# Designing a nanobody against ribosomal protein bS6

The target is small ribosomal subunit protein bS6 from Candidatus Amesbacteria.

Target sequence: MTNKYDLTLVLNAEVKDEVKDKFVDKTEKVLKALDGSVVRTQDMGRKQLAYKIKNQSEGIYLNMQLEMPAASVIQLDKKLSVDKEVLRYLLVKVSE

Starting nanobody (numbered sequentially along the chain): EVQLVESGGGLVQAGGSLRLSCVASGIVDNLDNAAWYRQPPGNERDWVATIFQEGTAYADSVKGRFTVSRDNAKNTLYLQMNSLEPEDTATYYCWDNDNKIWGQGTLVTVSS

This is the structural model for those sequences.
Amino acid sequence: MTNKYDLTLVLNAEVKDEVKDKFVDKTEKVLKALDGSVVRTQDMGRKQLAYKIKNQSEGIYLNMQLEMPAASVIQLDKKLSVDKEVLRYLLVKVSE
Amino acid sequence: EVQLVESGGGLVQAGGSLRLSCVASGIVDNLDNAAWYRQPPGNERDWVATIFQEGTAYADSVKGRFTVSRDNAKNTLYLQMNSLEPEDTATYYCWDNDNKIWGQGTLVTVSS
Repeated sequence: MTNKYDLTLVLNAEVKDEVKDKFVDKTEKVLKALDGSVVRTQDMGRKQLAYKIKNQSEGIYLNMQLEMPAASVIQLDKKLSVDKEVLRYLLVKVSE
Repeated sequence: EVQLVESGGGLVQAGGSLRLSCVASGIVDNLDNAAWYRQPPGNERDWVATIFQEGTAYADSVKGRFTVSRDNAKNTLYLQMNSLEPEDTATYYCWDNDNKIWGQGTLVTVSS
């Protein structure tokens, strides 16, 4: 049984398109290992930040729709919190 | 305790505009990381827009029509909705990521 989650991300702006694609692929593998999946990804592109994050003035914005068991969300949250490419993220449970 | 209260919903004709408000009360540092979601009748909550301290992001379905903003002096998050379509009909919820709380929702109905 899986719940639905919404993940909004700001990635390191020094990331080229191929590294962004690697991040998406890595996330899909992590979700699969946690008995989940990435349902949909919206790439919102490179944007100027109003304030620097980790000395970066730009970021790459993504939104991802995820499914995973409730027990898995803590593990994903931990992996995201230590990922060097992730500058900001919001992980939100959107199902019941 | 921290509470979020949405308001500004109602019935509007297609092509119209509404401005939603989400007022935070209690001990709140600011709405630095917040979002709007919407739940169409019989469906799950869908992402609409996010406001980080550093910027904003929008779902493709609302980009160019909706604008998220905040007024930290009033602890209020706004969603300006223009060029409304019947597909925008939903209960709109705000989410405060710092306190991990939802508001109670405000209903928007867009008639053709």

All structures and outcomes here are computed predictions of the interface, with no experiment behind them.

## Mutant 1: E54W + T56Q + A59H

The starting nanobody served as the reference, the best design so far. All three mutations fell in its CDR2 loop. E54 lay against target L49, Y51 and I53, formed a salt bridge with R88 and shared a backbone hydrogen bond with A50. The backbone of binder T56 hydrogen-bonded to target K47, while A59 only grazed target Q42.

The mutant scored far below the reference and could not be placed reliably on the target. Tryptophan may have been too bulky for the space around position 54, although any of the mutations could have contributed.

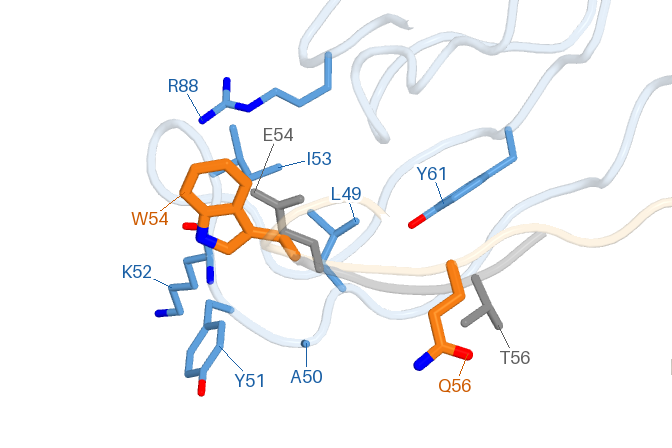
E54W and T56Q near target L49, Y51, I53 and R88, with old side chains in gray, new ones in orange and target residues in blue. Here and below, any dashes link polar atoms that lie close in one sampled model; a bond that most other predictions lack is treated as absent in the text.

## Mutant 2: T50S + F52Y

In CDR2, T50 rested on target T8, and F52 nestled among target T8, V10, Y61, R88 and L90.

The calculation strongly disfavored the pair and gave no dependable binding mode. Both mutations are conservative, removing a methyl group and adding a hydroxyl. A snug, largely nonpolar site might tolerate neither a gap nor a buried polar group.

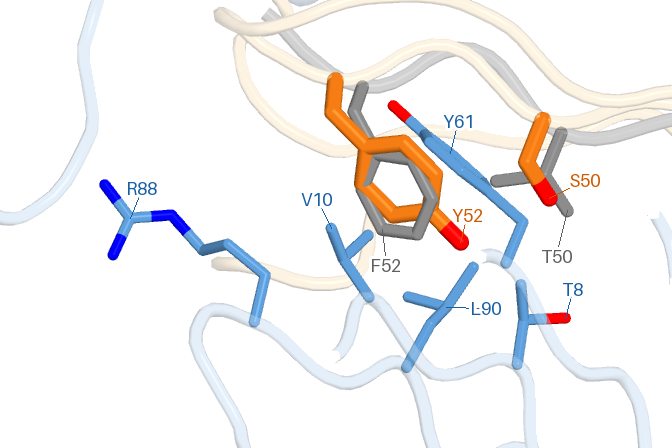
F52Y and T50S beside target T8, V10, Y61, R88 and L90.

## Mutant 3: E54S + A59I

Here the long glutamate that reached target L49, Y51, I53 and R88 was shortened, and the alanine at the edge of target Q42 was enlarged.

This mutant scored below the reference. S54 kept the backbone hydrogen bond to target A50 but lost the packing and the salt bridge, probably because serine cannot reach as far. I59 still only brushed Q42, and neighboring binder D60 lost its backbone hydrogen bond to that residue.

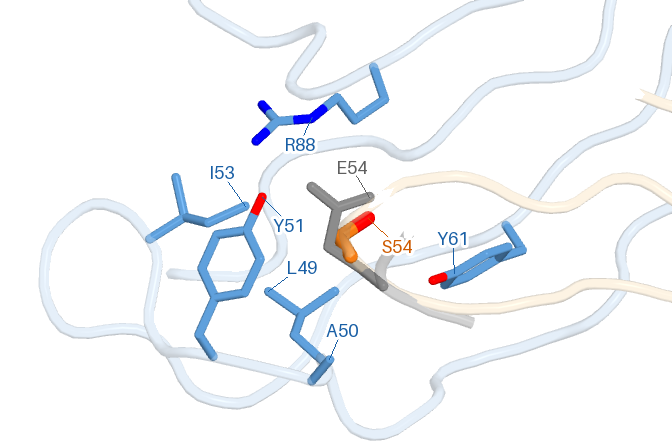
E54S near target L49, A50, Y51, I53 and R88.

## Mutant 4: F52W + E54W + W95L

Tryptophans replaced F52 and E54, which both touched target R88 and the hydrophobic residues nearby. In CDR3, leucine replaced W95, which lay on target V92.

The result fell far below the reference, with no credible placement. Two large rings so close together may have crowded CDR2, while the smaller leucine may have left V92 less covered.

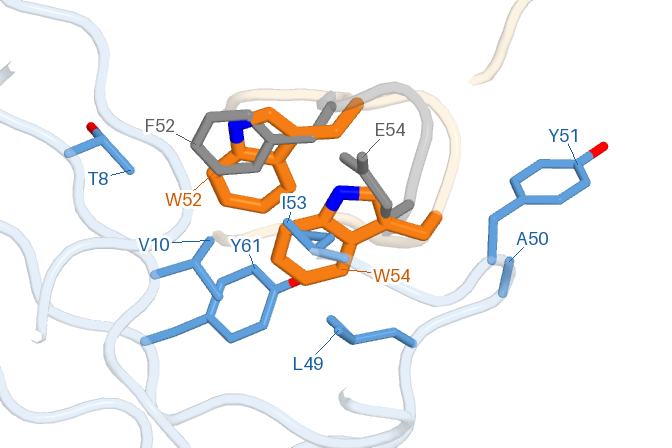
E54W and F52W with target T8, V10, L49, Y51, I53 and Y61.

## Mutant 5: N33W + Q53V + E54Q

N33, in CDR1, made marginal contact with target L90, as Q53 did with target A50 and Y51. E54 supplied the salt bridge to target R88.

The combination was heavily disfavored, and its position on the target was uncertain. Glutamine keeps the length of glutamate but drops the charge. That loss cannot be separated from the added bulk at 33 or the branching at 53, so the cause remained open.

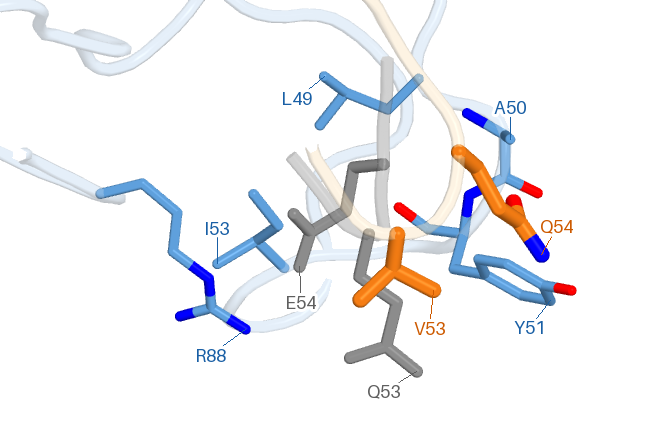
E54Q and Q53V beside target L49, A50, Y51, I53 and R88.

## Mutant 6: Q53L + G55H + N97I

Binder Q53 skimmed target A50 and Y51, and G55 skimmed target Y61. N97, in CDR3, sat against target L90.

Again the score was far below the reference, and no reliable complex emerged. The old contacts do little to explain this. Glycine permits backbone angles that other residues resist, so replacing G55 may have distorted the loop.

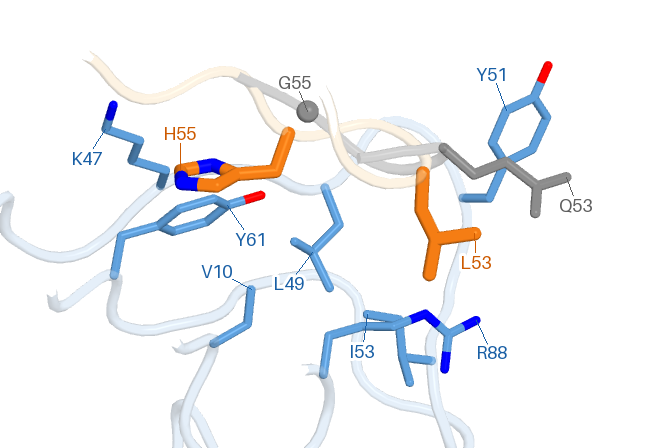
Q53L and G55H near target L49, Y51, I53, Y61 and R88.

## Mutant 7: E54M + Y58D

Methionine took the place of E54, between target L49, Y51, I53 and R88. Aspartate replaced binder Y58, which hardly touched target M44.

The calculation favored this mutant, and it became the reference, carrying both mutations forward. M54 gave up the salt bridge but kept the packing and the backbone bond to target A50. D58 made only glancing contact with target M44 and K47. A flexible, nonpolar chain plausibly suits the leucine, tyrosine and isoleucine around 54, though the gain belongs to the pair. The salt bridge was evidently dispensable in this combination.

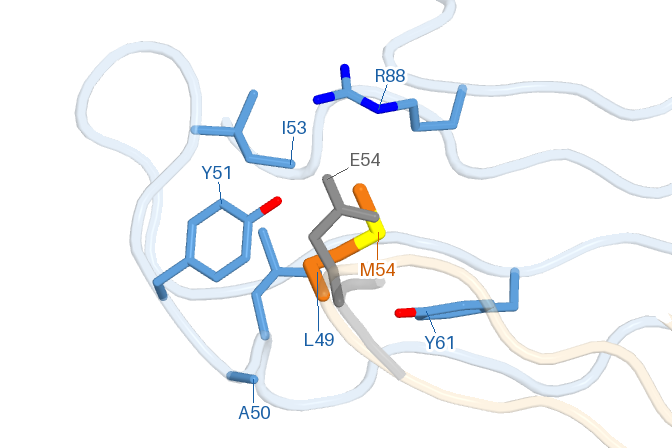
E54M among target L49, A50, Y51, I53 and R88.

## Mutant 8: F52L + Q53Y + A57I

In the new reference, F52 touched target T8, V10, Y61, R88, Y89 and L90. Binder Q53 packed against and hydrogen-bonded to target Y51, and A57 rested on target Y61.

The mutant scored far lower than the reference, despite some added contacts. Y53 lay against target Y51 and R88, now hydrogen-bonding to R88. I57 reached target M44 and K47 as well as Y61, and M54 picked up target V10. L52, however, retained only L90. The likeliest reading is that gains around the edge could not replace the phenyl ring at the center.

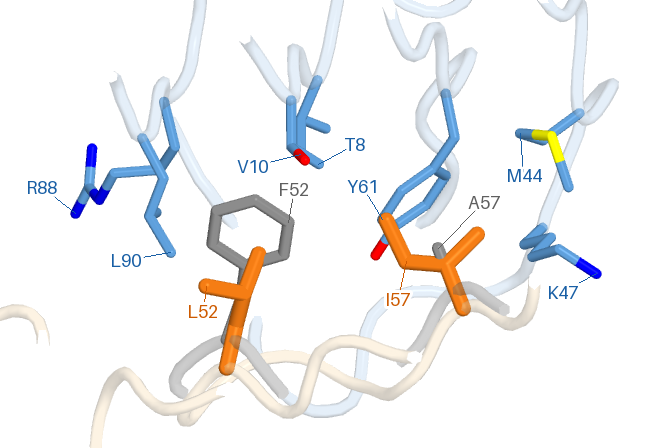
F52L and A57I with target T8, V10, M44, K47, Y61, R88 and L90.

## Mutant 9: A34S + M54D + D58Y

A34, in CDR1, lay just within reach of target L90. M54 covered target L49, Y51, I53 and R88, and D58, at the fringe of target M44 and K47, reverted to tyrosine.

The calculation disfavored this set. D54 restored a salt bridge to R88 and kept its contacts with target A50 and I53, but lost L49 and Y51. S34 and Y58 remained peripheral. As with serine, the shorter side chain left hydrophobic surface uncovered, suggesting that reach matters more here than charge.

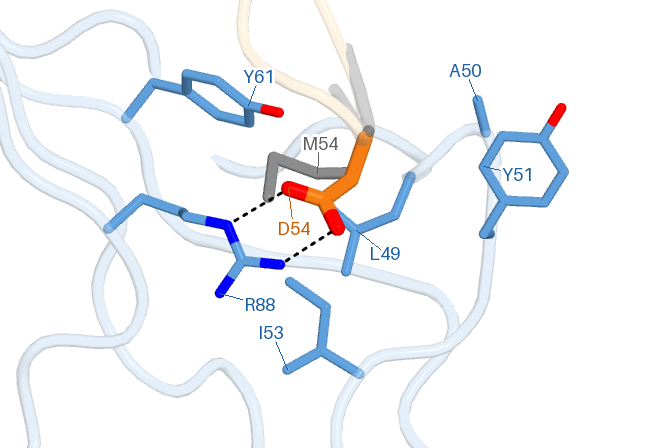
M54D beside target L49, A50, Y51, I53 and R88.

## Mutant 10: T50Y + F52L + T56P

These mutations altered T50 on target T8, F52 in its hydrophobic site, and T56, whose backbone bonded to target K47.

The score dropped far below the reference, and the nanobody shifted on the target. Neither Y50 nor L52 held a stable contact, and P56 lay against target Q48. Framework Y37 lost its hydrogen bond to target D6 and its packing on D6 and V94. New contacts joined binder W47, A57 and R70 to target V94, K47 and Y51, respectively. Tyrosine may have been too large at 50, and proline, lacking a backbone NH, may have reshaped the loop.

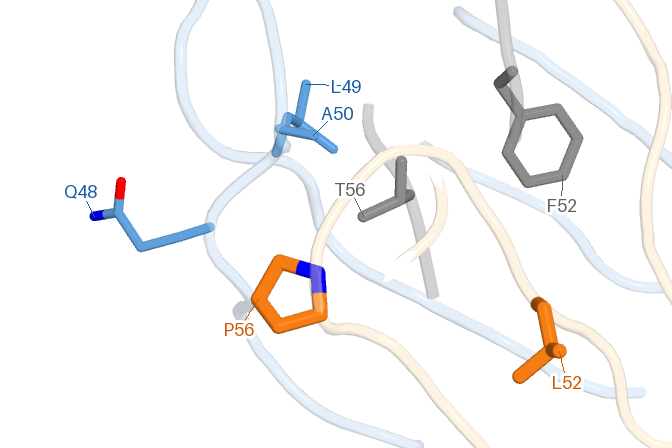
F52L and T56P, shown with target Q48, L49 and A50.

## Mutant 11: M54Y + A57Y

Tyrosines replaced M54, which lay along target L49, Y51, I53 and R88, and A57, which touched target Y61.

The calculation strongly disfavored them and found no trustworthy arrangement. Together with the tryptophan mutants, this hinted that 54 accommodates a flexible chain better than a rigid ring. Crowding at 57 could also account for it.

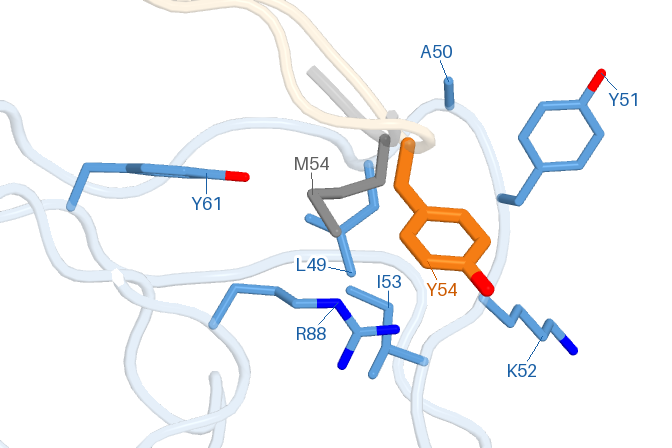
M54Y near target L49, Y51, I53, Y61 and R88.

## Mutant 12: T50N + F52S + A59N

Polar residues replaced T50 on target T8, F52 in the site around target V10, Y61 and L90, and A59 beside target Q42.

This mutant also scored far below the reference, with its placement unresolved. Serine would leave most of the phenylalanine's space empty, which is the most plausible cause.

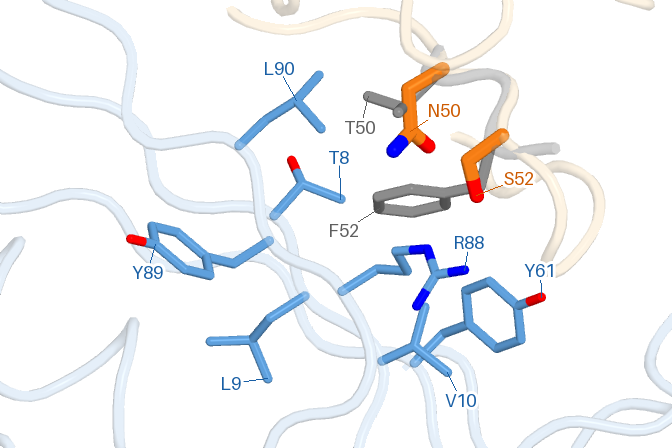
F52S and T50N with target T8, V10, Y61, R88, Y89 and L90.

## Mutant 13: G55D + A57M + W95L

Binder G55 and A57 both bordered target Y61, the glycine only faintly, while W95 covered target V92.

The set was sharply disfavored and produced no convincing complex. Each of these positions had already changed in a poorly scoring mutant, but never alone. Loop strain at 55, crowding at 57 and reduced packing at 95 all remained possible.

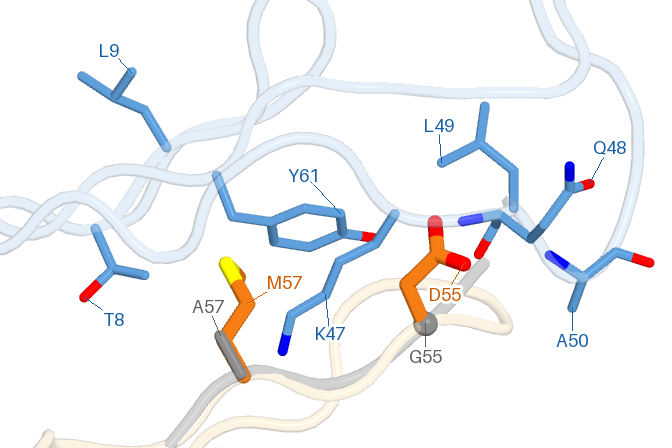
A57M and G55D near target K47, Q48, L49, A50 and Y61.

## Mutant 14: T50L + N97V

Both mutations replaced small polar residues with hydrophobic ones, at T50 against target T8 and at N97 against target L90.

The mutant came in far below the reference and could not be positioned with confidence. Valine might seem a natural partner for L90, but its branching could disturb CDR3, and leucine may not fit at 50. The contacts do not distinguish these explanations.

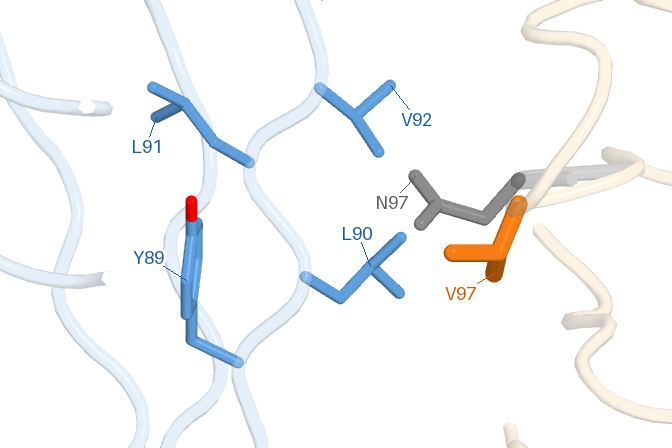
N97V beside target Y89, L90, L91 and V92.

## Mutant 15: D58A + A59T + N97D

Binder D58 lightly touched target M44 and K47, A59 lightly touched target Q42, and N97 packed against target L90.

This mutant scored above the reference and replaced it, so all three mutations were kept. T59 formed a hydrogen bond to Q42, A58 stayed marginal near M44, and D97 preserved the contact with L90. The small, hydroxyl-bearing threonine seems well matched to the glutamine amide, and aspartate retains the shape of asparagine. The new bond is an appealing explanation, but no mutation was tested separately.

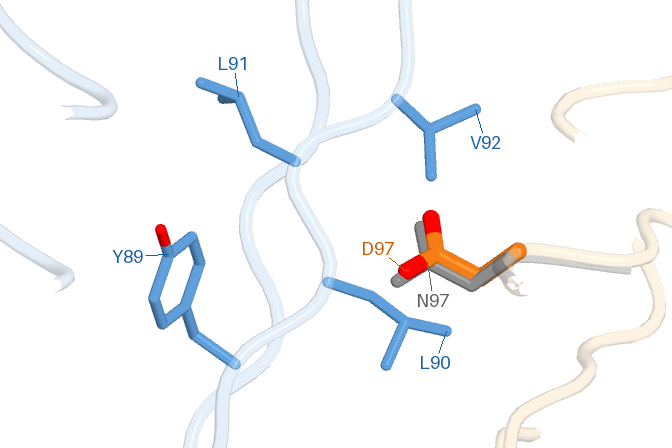
N97D beside target Y89, L90, L91 and V92.

## Mutant 16: F52V + A58I + D97I

F52 now contacted target T8, L9, V10, Y61, R88, Y89 and L90. Binder A58 grazed target M44, and D97 lay on L90.

The calculation disfavored the mutant by a wide margin and offered no reliable binding mode. Valine was probably too small to span the site at 52, and isoleucine at 97 had appeared in a low-scoring mutant before.

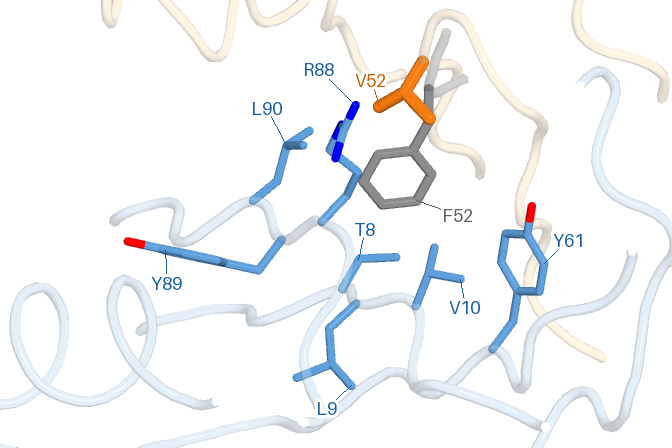
F52V among target T8, L9, V10, Y61, R88, Y89 and L90.

## The resulting design

Mutant 15 was the best overall. It differed from the start by E54M + Y58A + A59T + N97D, scored above it and had a confidently predicted interface.

Final sequence: EVQLVESGGGLVQAGGSLRLSCVASGIVDNLDNAAWYRQPPGNERDWVATIFQMGTAATDSVKGRFTVSRDNAKNTLYLQMNSLEPEDTATYYCWDDDNKIWGQGTLVTVSS

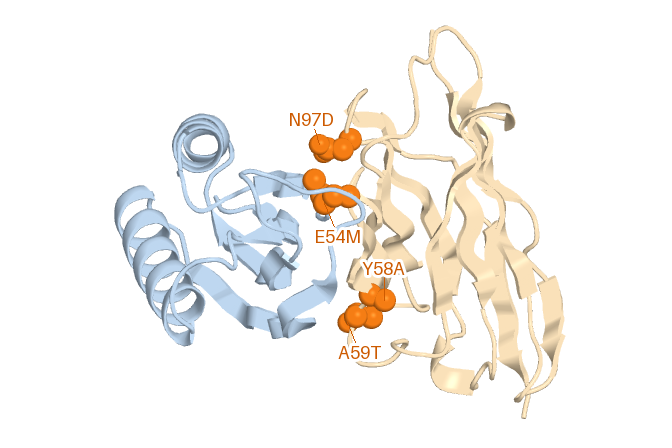
The whole final complex, with the target in pale blue, the binder in pale orange and side chains that differ from the start as orange spheres.

## What the predictions favor against bS6

The modelled interface lay mainly across the target's strands, with binder F52 at its center against T8, V10, Y61, R88, L90 and their neighbors. The predictions favored phenylalanine there and threonine at 50. Every mutant that changed either scored far lower, although always with other mutations present.

At binder 54, the preferred residue was methionine, long and flexible enough to cover target L49, Y51 and I53 while its backbone bonded to A50. Short side chains lost packing, even with a salt bridge to R88, and aromatic ones appeared only in strongly disfavored mutants. The best design also had a small hydrogen-bonding threonine at 59 for target Q42 and an aspartate at 97 beside target L90. Position 58 contributed little direct contact.

The nanobody's framework carried much of the rest and was never varied. Y37 hydrogen-bonded to target D6, E44 formed a salt bridge with target K4, W47 lay on target D6, T8, M44 and N63, and D60 bonded through its backbone to target Q42. Binder Y37 and W102, with W95 from CDR3, covered the patch formed by target V92 and V94.

With the caution that mutations were always tested in groups, the predictions favor keeping these aromatic residues, leaving G55 and A57 small, and avoiding added bulk in CDR2 or branched hydrophobic residues at 97.